# Swaps in a minibinder against a MarR family regulator

The target was a bacterial MarR family transcriptional regulator.

Target sequence: MDKPPTSAPSAVPRPGEGKRGTEGYIAYLLRQAAAAARLATERALADLGATPPQFMVLTMLEAYPGASGAEVARLAQLTPQTVNLIIRNLERAGAVAKTAHPGHGRVLQLRVTESGRALLAACKERAGSVNQRLSAGLSPAEEAMVRAWLVRVAVELQ

Starting binder: MSRKEKERVLEYAMIDINLHLVEENPGKIFSEDELREILYKEVKEFYKYELKKKGYSDEEAEELFEEFFEKVFNKNLEMFIEVQYEN

Structure prediction before any mutation:
């Protein structure tokens, strides 16, 4: 009796197939969708010469002008060393300004400049375009349901 | 201010002052003892300033500083040393 050929597909299923489709665990679907969204955002920001960490730092400084490097690091969940490097690059690009803290000259207060606000606005527009692609094809009711579900899961599984 | 918040103010100040000190002195490698001495003086000055804004007296701020300083310094010392070699 001849051994049957064992020509099984060995490739990982493509997105939308098998366990990576609607039959897969929700946790796998969430991870897969999050990775696709992250990559789309990275590509969209790269067209501006920006990175997601730079976008995050600018976002935090817009919300909390005058924050120090250590404060920004906590807000952005980045290390102080990483934030220090990002701030140097943004300052060289003219996007962030430093001023000495009134209490100590080595504690620097950070602010977004006018050109930094323009860069941040462009980053927001590009991230918004990715977000529109994520919701494309959903009715307003469907989008509301998805949003409510994502928020509920994030809160309740903590 | 909670005890955690009082310690956090000191820690963030120490980190910020250390990073800027290193940036201002390219090529200089500070010893642990040099860092401790510089940071003790400079962080204390800032800490008193910040706590005064919250209604603490200089004496209260100095007591809290002395309570937290060595713990916070030792917690962050490895990073303080490492950043000197990243230039």
């Amino acid at each position: 009796m001849d051994k049957p050929p064992t020509s099984a597909p060995s490739a990982v299923p493509r997105p939308g197939e098998g366990k990576r489709g609607t039959e897969g665990y929700i946790a796998y679907l969430l991870r897969q969708a999050a990775a696709a969204a992250r990559l789309a955002t990275e590509r969209a920001l790269a067209d501006l010469g920006a990175t997601p960490p730079q976008f995050m730092v600018l976002t935090m400084l817009e919300a909390y002008p005058g924050a120090s490097g250590a404060e920004v690091a906590r807000l952005a969940q980045l290390t102080p060393q990483t934030v220090n490097l990002i701030i140097r690059n943004l300052e060289r690009a003219g996007a962030v300004a430093k001023t000495a803290h009134p209490g100590h000259g080595r504690v620097l207060q950070l602010r977004v400049t006018e050109s930094g606000r323009a860069l941040l606005a462009a980053c927001k527009e590009r991230a918004g375009s990715v977000n529109q692609r994520l919701s494309a094809g959903l009715s307003p009711a469907e989008e509301a349901m998805v949003r409510a579900w994502l928020v509920r899961v994030a809160v309740e599984l903590q | 201010m909670s005890r955690k918040e009082k310690e956090r103010v000191l820690e963030y100040a120490m980190i910020d002052i250390n990073l800027h000190l290193v940036e201002e002195n390219p090529g200089k490698i500070f010893s642990e003892d040099e860092l401790r001495e510089i940071l003790y003086k400079e962080v204390k000055e800032f800490y008193k300033y910040e706590l005064k804004k919250k209604g603490y007296s200089d004496e209260e701020a100095e007591e809290l500083f002395e309570e937290f300083f060595e713990k916070v310094f030792n917690k962050n010392l490895e990073m303080f040393i490492e950043v000197q070699y990243e230039n």

All structures and binding effects described here were computed, and none was measured.

## I15A and E45D

The binder with I15A and E45D was predicted to be a much weaker hit than the running best, at this point the starting design. No reliable pose emerged. In helix 1, I15 had rested against target A70 and P80, while E45 in helix 2 had only grazed target G103 and H104. Lost hydrophobic bulk at position 15 was a plausible cause, though the swaps were not separated.

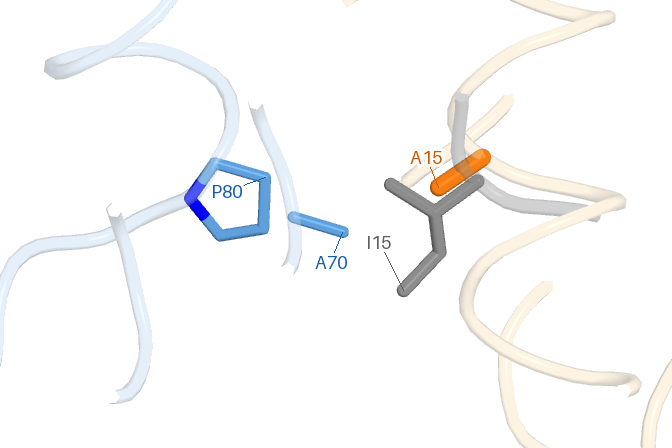
I15A overlaid on the earlier pose near target A70 and P80, with the old side chain gray, the new one orange and target residues blue. Each close-up shows one of several predicted models, with close polar atoms joined by dashes; the text goes by what most predictions agree on, which may be fewer bonds.

## H20Y and E42D

The H20Y/E42D variant's affinity was estimated to be higher than that of the running best, and both swaps were carried forward. Y20 in helix 1 lay against target R106 and L108, as histidine had. D42 in helix 2 kept the salt bridge to target R106 and the packing on H104, and added a hydrogen bond to H104.

Elsewhere, binder D16 gained contacts with target G69 and V107, while binder E24 lost its salt bridge to R106. The shorter acid may have fitted the target's H101–V107 loop more closely, but neither swap could be credited alone.

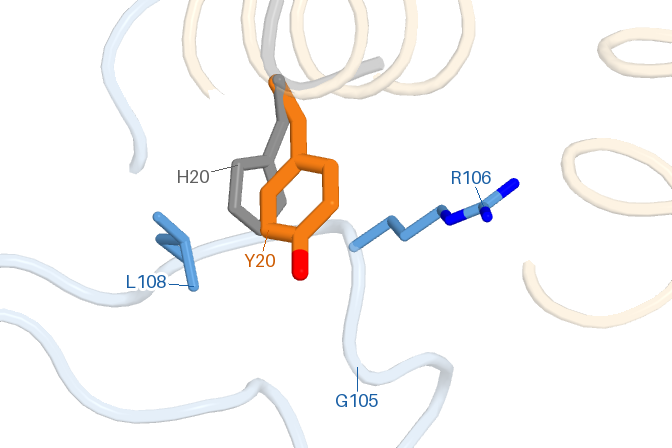
H20Y beside target G105, R106 and L108.

## F46L

The predicted effect of F46L on binding was strongly negative. F46 in helix 2 had nestled against target H101, G103, H104 and V107, and leucine gave no dependable pose. Since leucine is also hydrophobic, the loop probably needed the size and flat face of the ring.

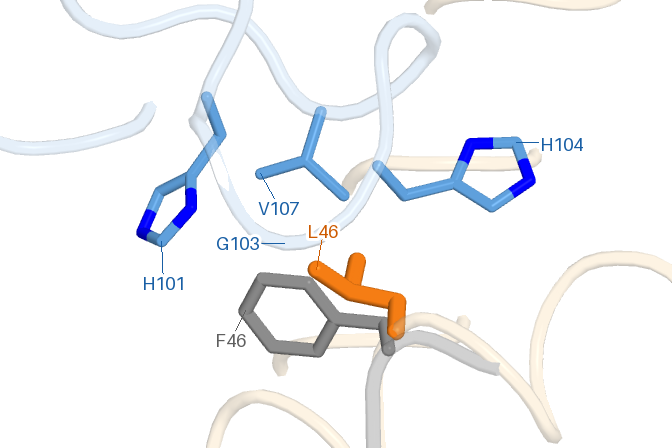
F46L overlaid on the earlier pose near target H101, G103, H104 and V107.

## D16E

The binder with D16E was modelled as a far weaker hit than the running best. D16 in helix 1 had hydrogen-bonded to target S68 and the backbone of G69 and A70, and packed against A70 and V107. Glutamate kept the charge but could not be docked with confidence, suggesting that these bonds required aspartate's exact reach.

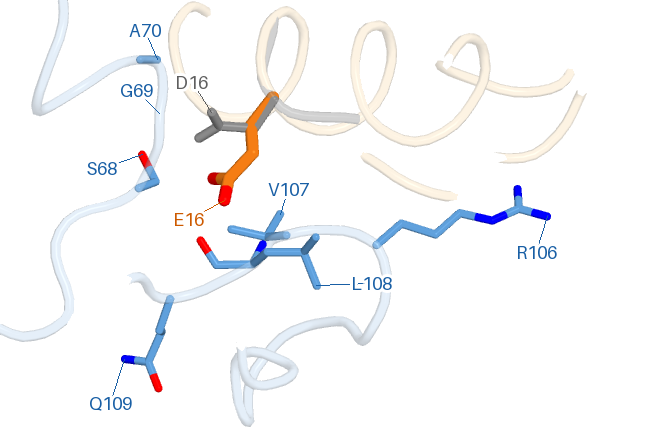
D16E overlaid on the earlier pose near target S68–A70 and R106–Q109.

## I15M and F46V

The I15M/F46V variant's affinity was estimated to be far below that of the running best, and its placement was uncertain. Flexible methionine replaced the branched side chain against target A70 and P80, while valine removed the ring from the H104 loop. Given the F46L result, the valine could have sufficed to explain the drop.

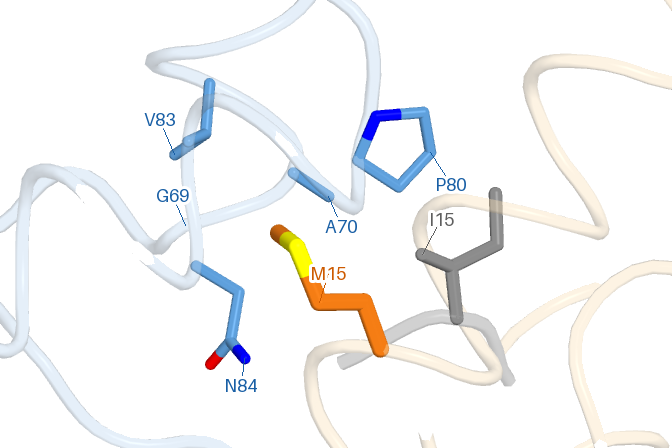
I15M beside target G69, A70, P80, V83 and N84.

## F46S

The computed effect of F46S on binding was sharply negative, with no convincing pose. Small, polar serine offered little to replace the ring's surface against target H101, G103, H104 and V107, again pointing to a need for broad nonpolar contact.

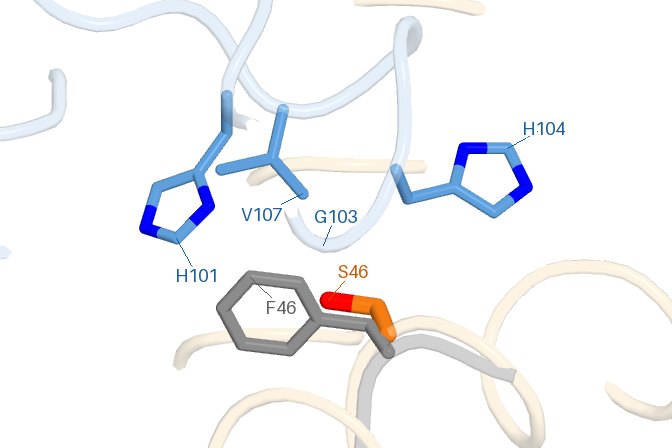
F46S overlaid on the earlier pose near target H101, G103, H104 and V107.

## I17R and F46Y

The binder with I17R and F46Y was predicted to be a much weaker hit than the running best and found no reliable pose. I17 in helix 1 had leaned on target R106 and V107, so arginine risked repulsion from R106. Tyrosine kept the ring at position 46 but added a hydroxyl that the loop might not accommodate. Either swap could have been responsible.

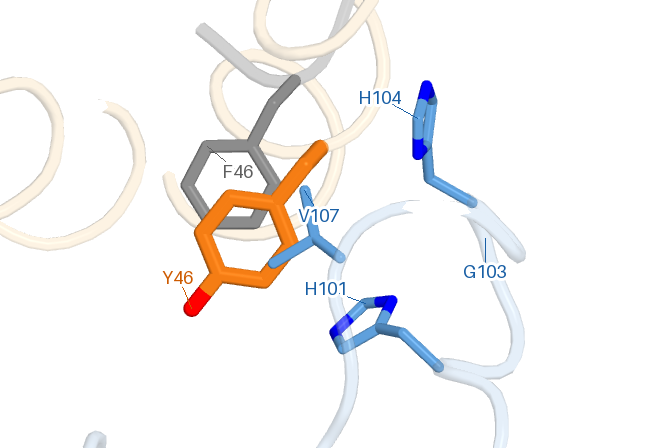
F46Y beside target H101, G103, H104 and V107.

## D42G

The D42G variant's affinity was estimated to be much lower than that of the running best, and its pose was unresolved. Glycine removed the carboxylate that had hydrogen-bonded to target H104 and paired with R106, and it may also have loosened helix 2. Both glutamate and aspartate had supported a complex, so an acid seemed important here.

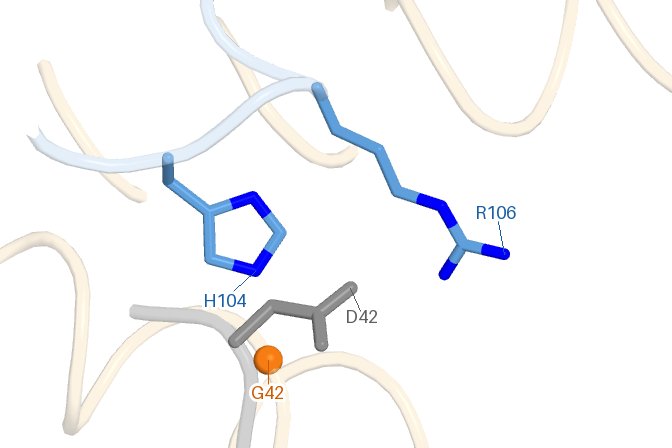
D42G overlaid on the earlier pose near target H104 and R106.

## M79F and N87Q

The modelled effect of M79F with N87Q on binding was strongly negative, leaving no trustworthy pose. M79 in helix 3 had packed against target Q81, whereas the binder's terminal N87 had only brushed target L85 and R88. A rigid ring may have fitted poorly where methionine could bend, although the pairing left the cause open.

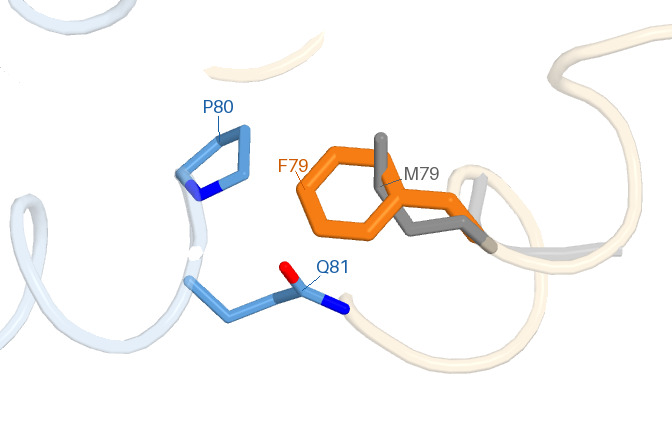
M79F overlaid on the earlier pose near target P80 and Q81.

## E50Q

The binder with E50Q was predicted to be a weaker hit than the running best. E50 in helix 2 had scarcely reached target H101, and Q50 made no lasting contact. Binder D42 traded its side-chain hydrogen bond to target H104 for a backbone one. Binder L21 and Y49 lost contact with target R106 and P102, respectively, while binder M79 gained contact with P80. Removing the charge may have subtly altered how the binder met the loop.

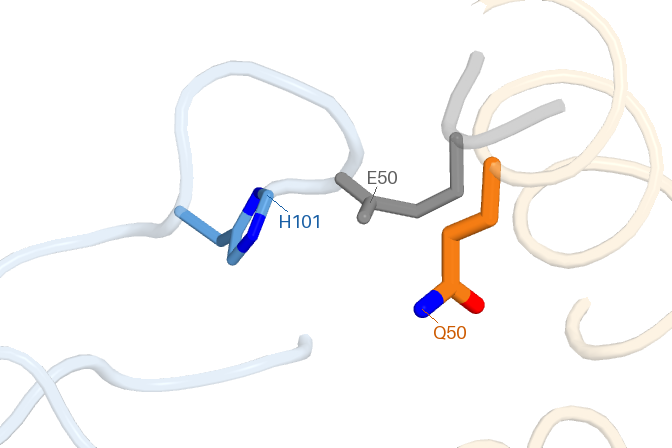
E50Q beside target H101.

## R8A

The R8A variant's affinity was estimated to be far lower than that of the running best, with no dependable pose. R8 in helix 1 had packed against target R74 despite their like charges. Alanine should have relieved that repulsion, so charge did not explain the result. The long side chain's packing, or its support of the binder's fold, may have mattered more.

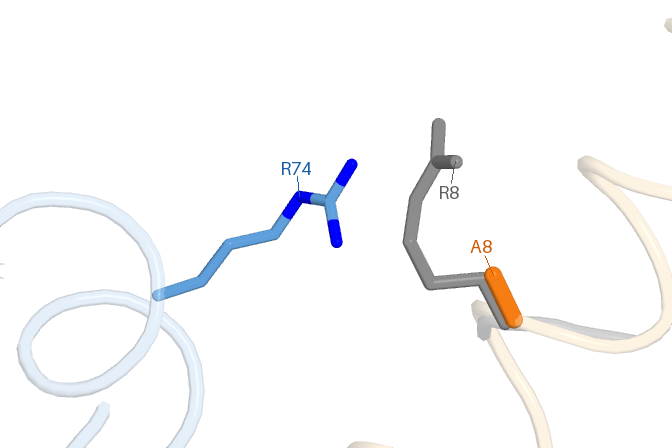
R8A overlaid on the earlier pose near target R74.

## D16I and Y49K

The predicted effect of D16I with Y49K on binding was heavily negative, and docking was inconclusive. An isoleucine side chain could not supply the hydrogen bonds to target S68, G69 and A70. In helix 2, lysine replaced a ring that had covered target P102 and G103. Both losses could have contributed.

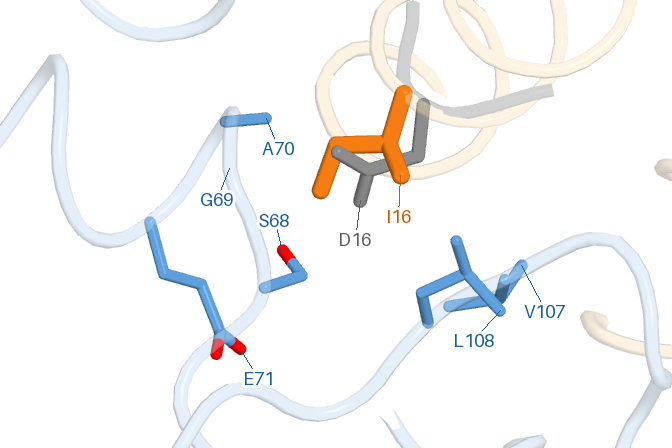
D16I overlaid on the earlier pose near target S68–E71, V107 and L108.

## Y12P and Y49Q

The binder with Y12P and Y49Q was modelled as a much weaker hit than the running best. Y12 in helix 1 had packed on target A70, E71 and R74 and hydrogen-bonded to R74, but P12 only skimmed A70. Q49 left target P102 and G103 and barely reached H104.

The pose shifted, separating binder I17 from target R106 and V107, and binder L19 from P80, although binder E23 gained a salt bridge to K98. Proline may have distorted helix 1, but its effect was not isolated.

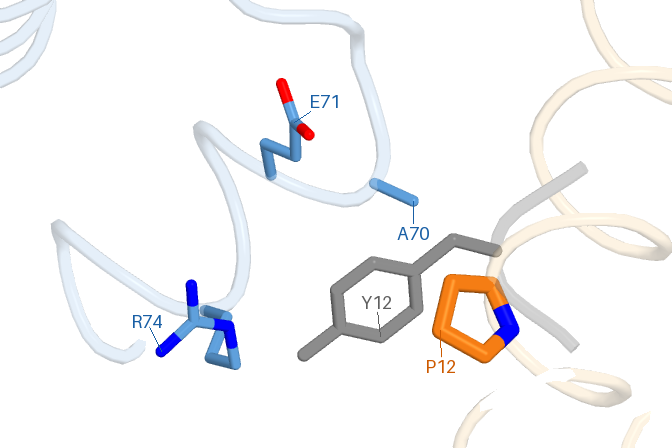
Y12P beside target A70, E71 and R74.

## D16Y

The D16Y variant's affinity was estimated to be far below that of the running best, and no credible pose was found. A bulky ring replaced the compact acid that had bonded to target S68, G69 and A70. Together with the glutamate and isoleucine variants, this suggested a tight site suited to a short hydrogen-bond acceptor.

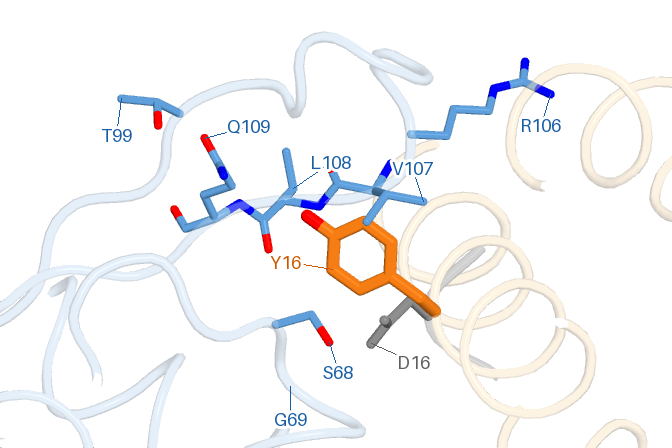
D16Y overlaid on the earlier pose near target S68, G69, T99 and R106–Q109.

## E45Y and E86L

The computed effect of E45Y with E86L on binding was roughly neutral, and the running best stayed. Y45 extended the glutamate's packing on target H104 to include G103. Near the binder's C-terminus, L86 lost a faint contact with target Q81, while binder M79 picked up P80. Both swapped positions appeared tolerant, unless their effects cancelled.

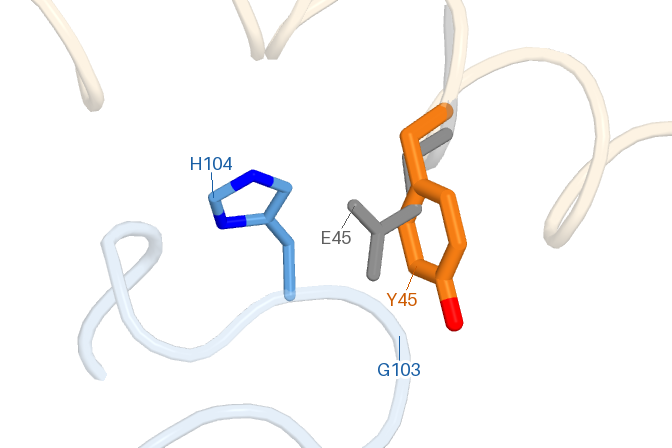
E45Y beside target G103 and H104.

## Y20W and L21I

The binder with Y20W and L21I was predicted to be a far weaker hit than the running best, without a reliable pose. These helix 1 neighbors had both packed on target R106, with Y20 also reaching L108. Tryptophan may have been too large for a site that accepted histidine and tyrosine, or isoleucine's branching may have disturbed the fit.

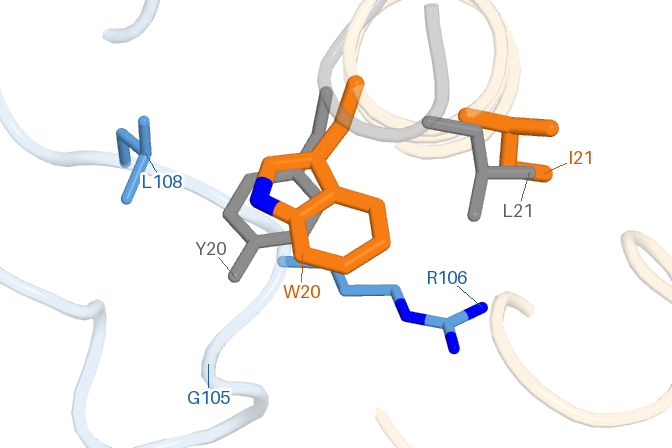
Y20W and L21I beside target G105, R106 and L108.

## L19F

The L19F variant's affinity was estimated to be higher than that of the running best, and the swap was kept. L19 in helix 1 had packed against target P80 and N84, and F19 held these contacts while also reaching Q81. Binder E23 gained a hydrogen bond to target N84 and a salt bridge to K98, and binder M79 met P80. The broader ring probably covered this stretch of target helix more fully, as aromatic faces pack well against proline.

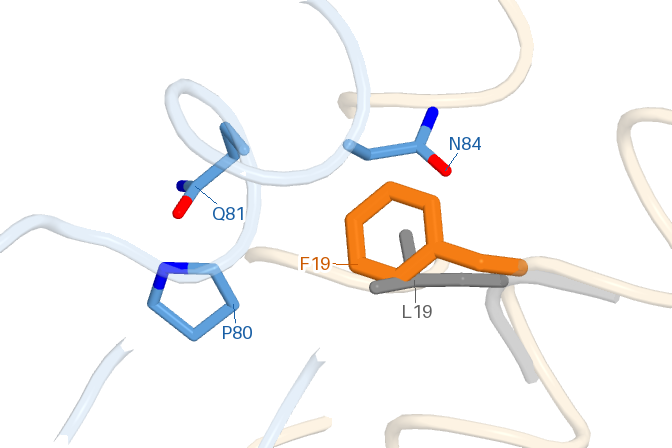
L19F beside target P80, Q81 and N84.

## Y12E and E23D

The predicted effect of Y12E with E23D on binding was positive, and both helix 1 swaps were kept. E12 preserved the packing on target A70 and E71 and formed a salt bridge with R74, where tyrosine had packed, despite bringing its charge close to E71. D23 retained the hydrogen bond to target N84 but lost the salt bridge to K98, and binder M79 slipped off P80. The new pairing with R74 may have outweighed these costs, though neither swap was tested alone.

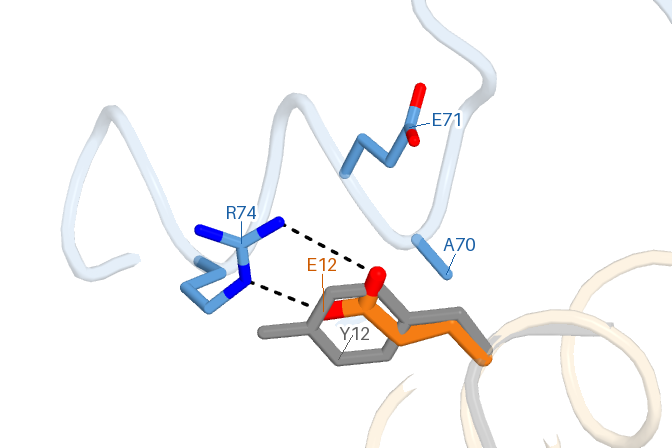
Y12E beside target A70, E71 and R74.

## The resulting design

The overall best design carried Y12E, L19F, H20Y, E23D and E42D. It was predicted to bind far better than the starting design, with a confidently modelled interface.

Final binder: MSRKEKERVLEEAMIDINFYLVDENPGKIFSEDELREILYKDVKEFYKYELKKKGYSDEEAEELFEEFFEKVFNKNLEMFIEVQYEN

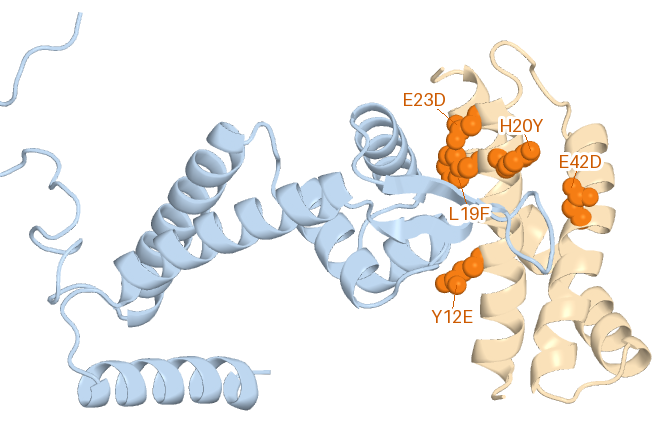
The whole final complex, with the target pale blue, the binder pale orange and side chains that differ from the start as orange spheres.

## What the target wanted from a binder

On helix 1, the predictions favored aspartate at binder position 16, bonding to target S68, G69 and A70, and phenylalanine at 19, covering P80, Q81 and N84. On helix 2, they favored an acid at 42 beside target H104 and R106, and phenylalanine at 46 against the same loop. Binder R8 and E50 were also worth keeping, for less evident reasons.

Paired swaps gave more tentative support to glutamate at 12 facing target R74, tyrosine at 20 against R106 and L108, and a short acid at 23 near N84. They also argued for retaining the packing of binder I15, I17, L21, Y49 and M79.

The predictions disfavored larger side chains at 16, nonaromatic ones at 46 and glycine at 42. Proline in helix 1 and a positive charge beside target R106 were suspect too. Even conservative swaps such as D16E and F46L were predicted to be very costly, so length and shape appeared to matter as much as chemical class.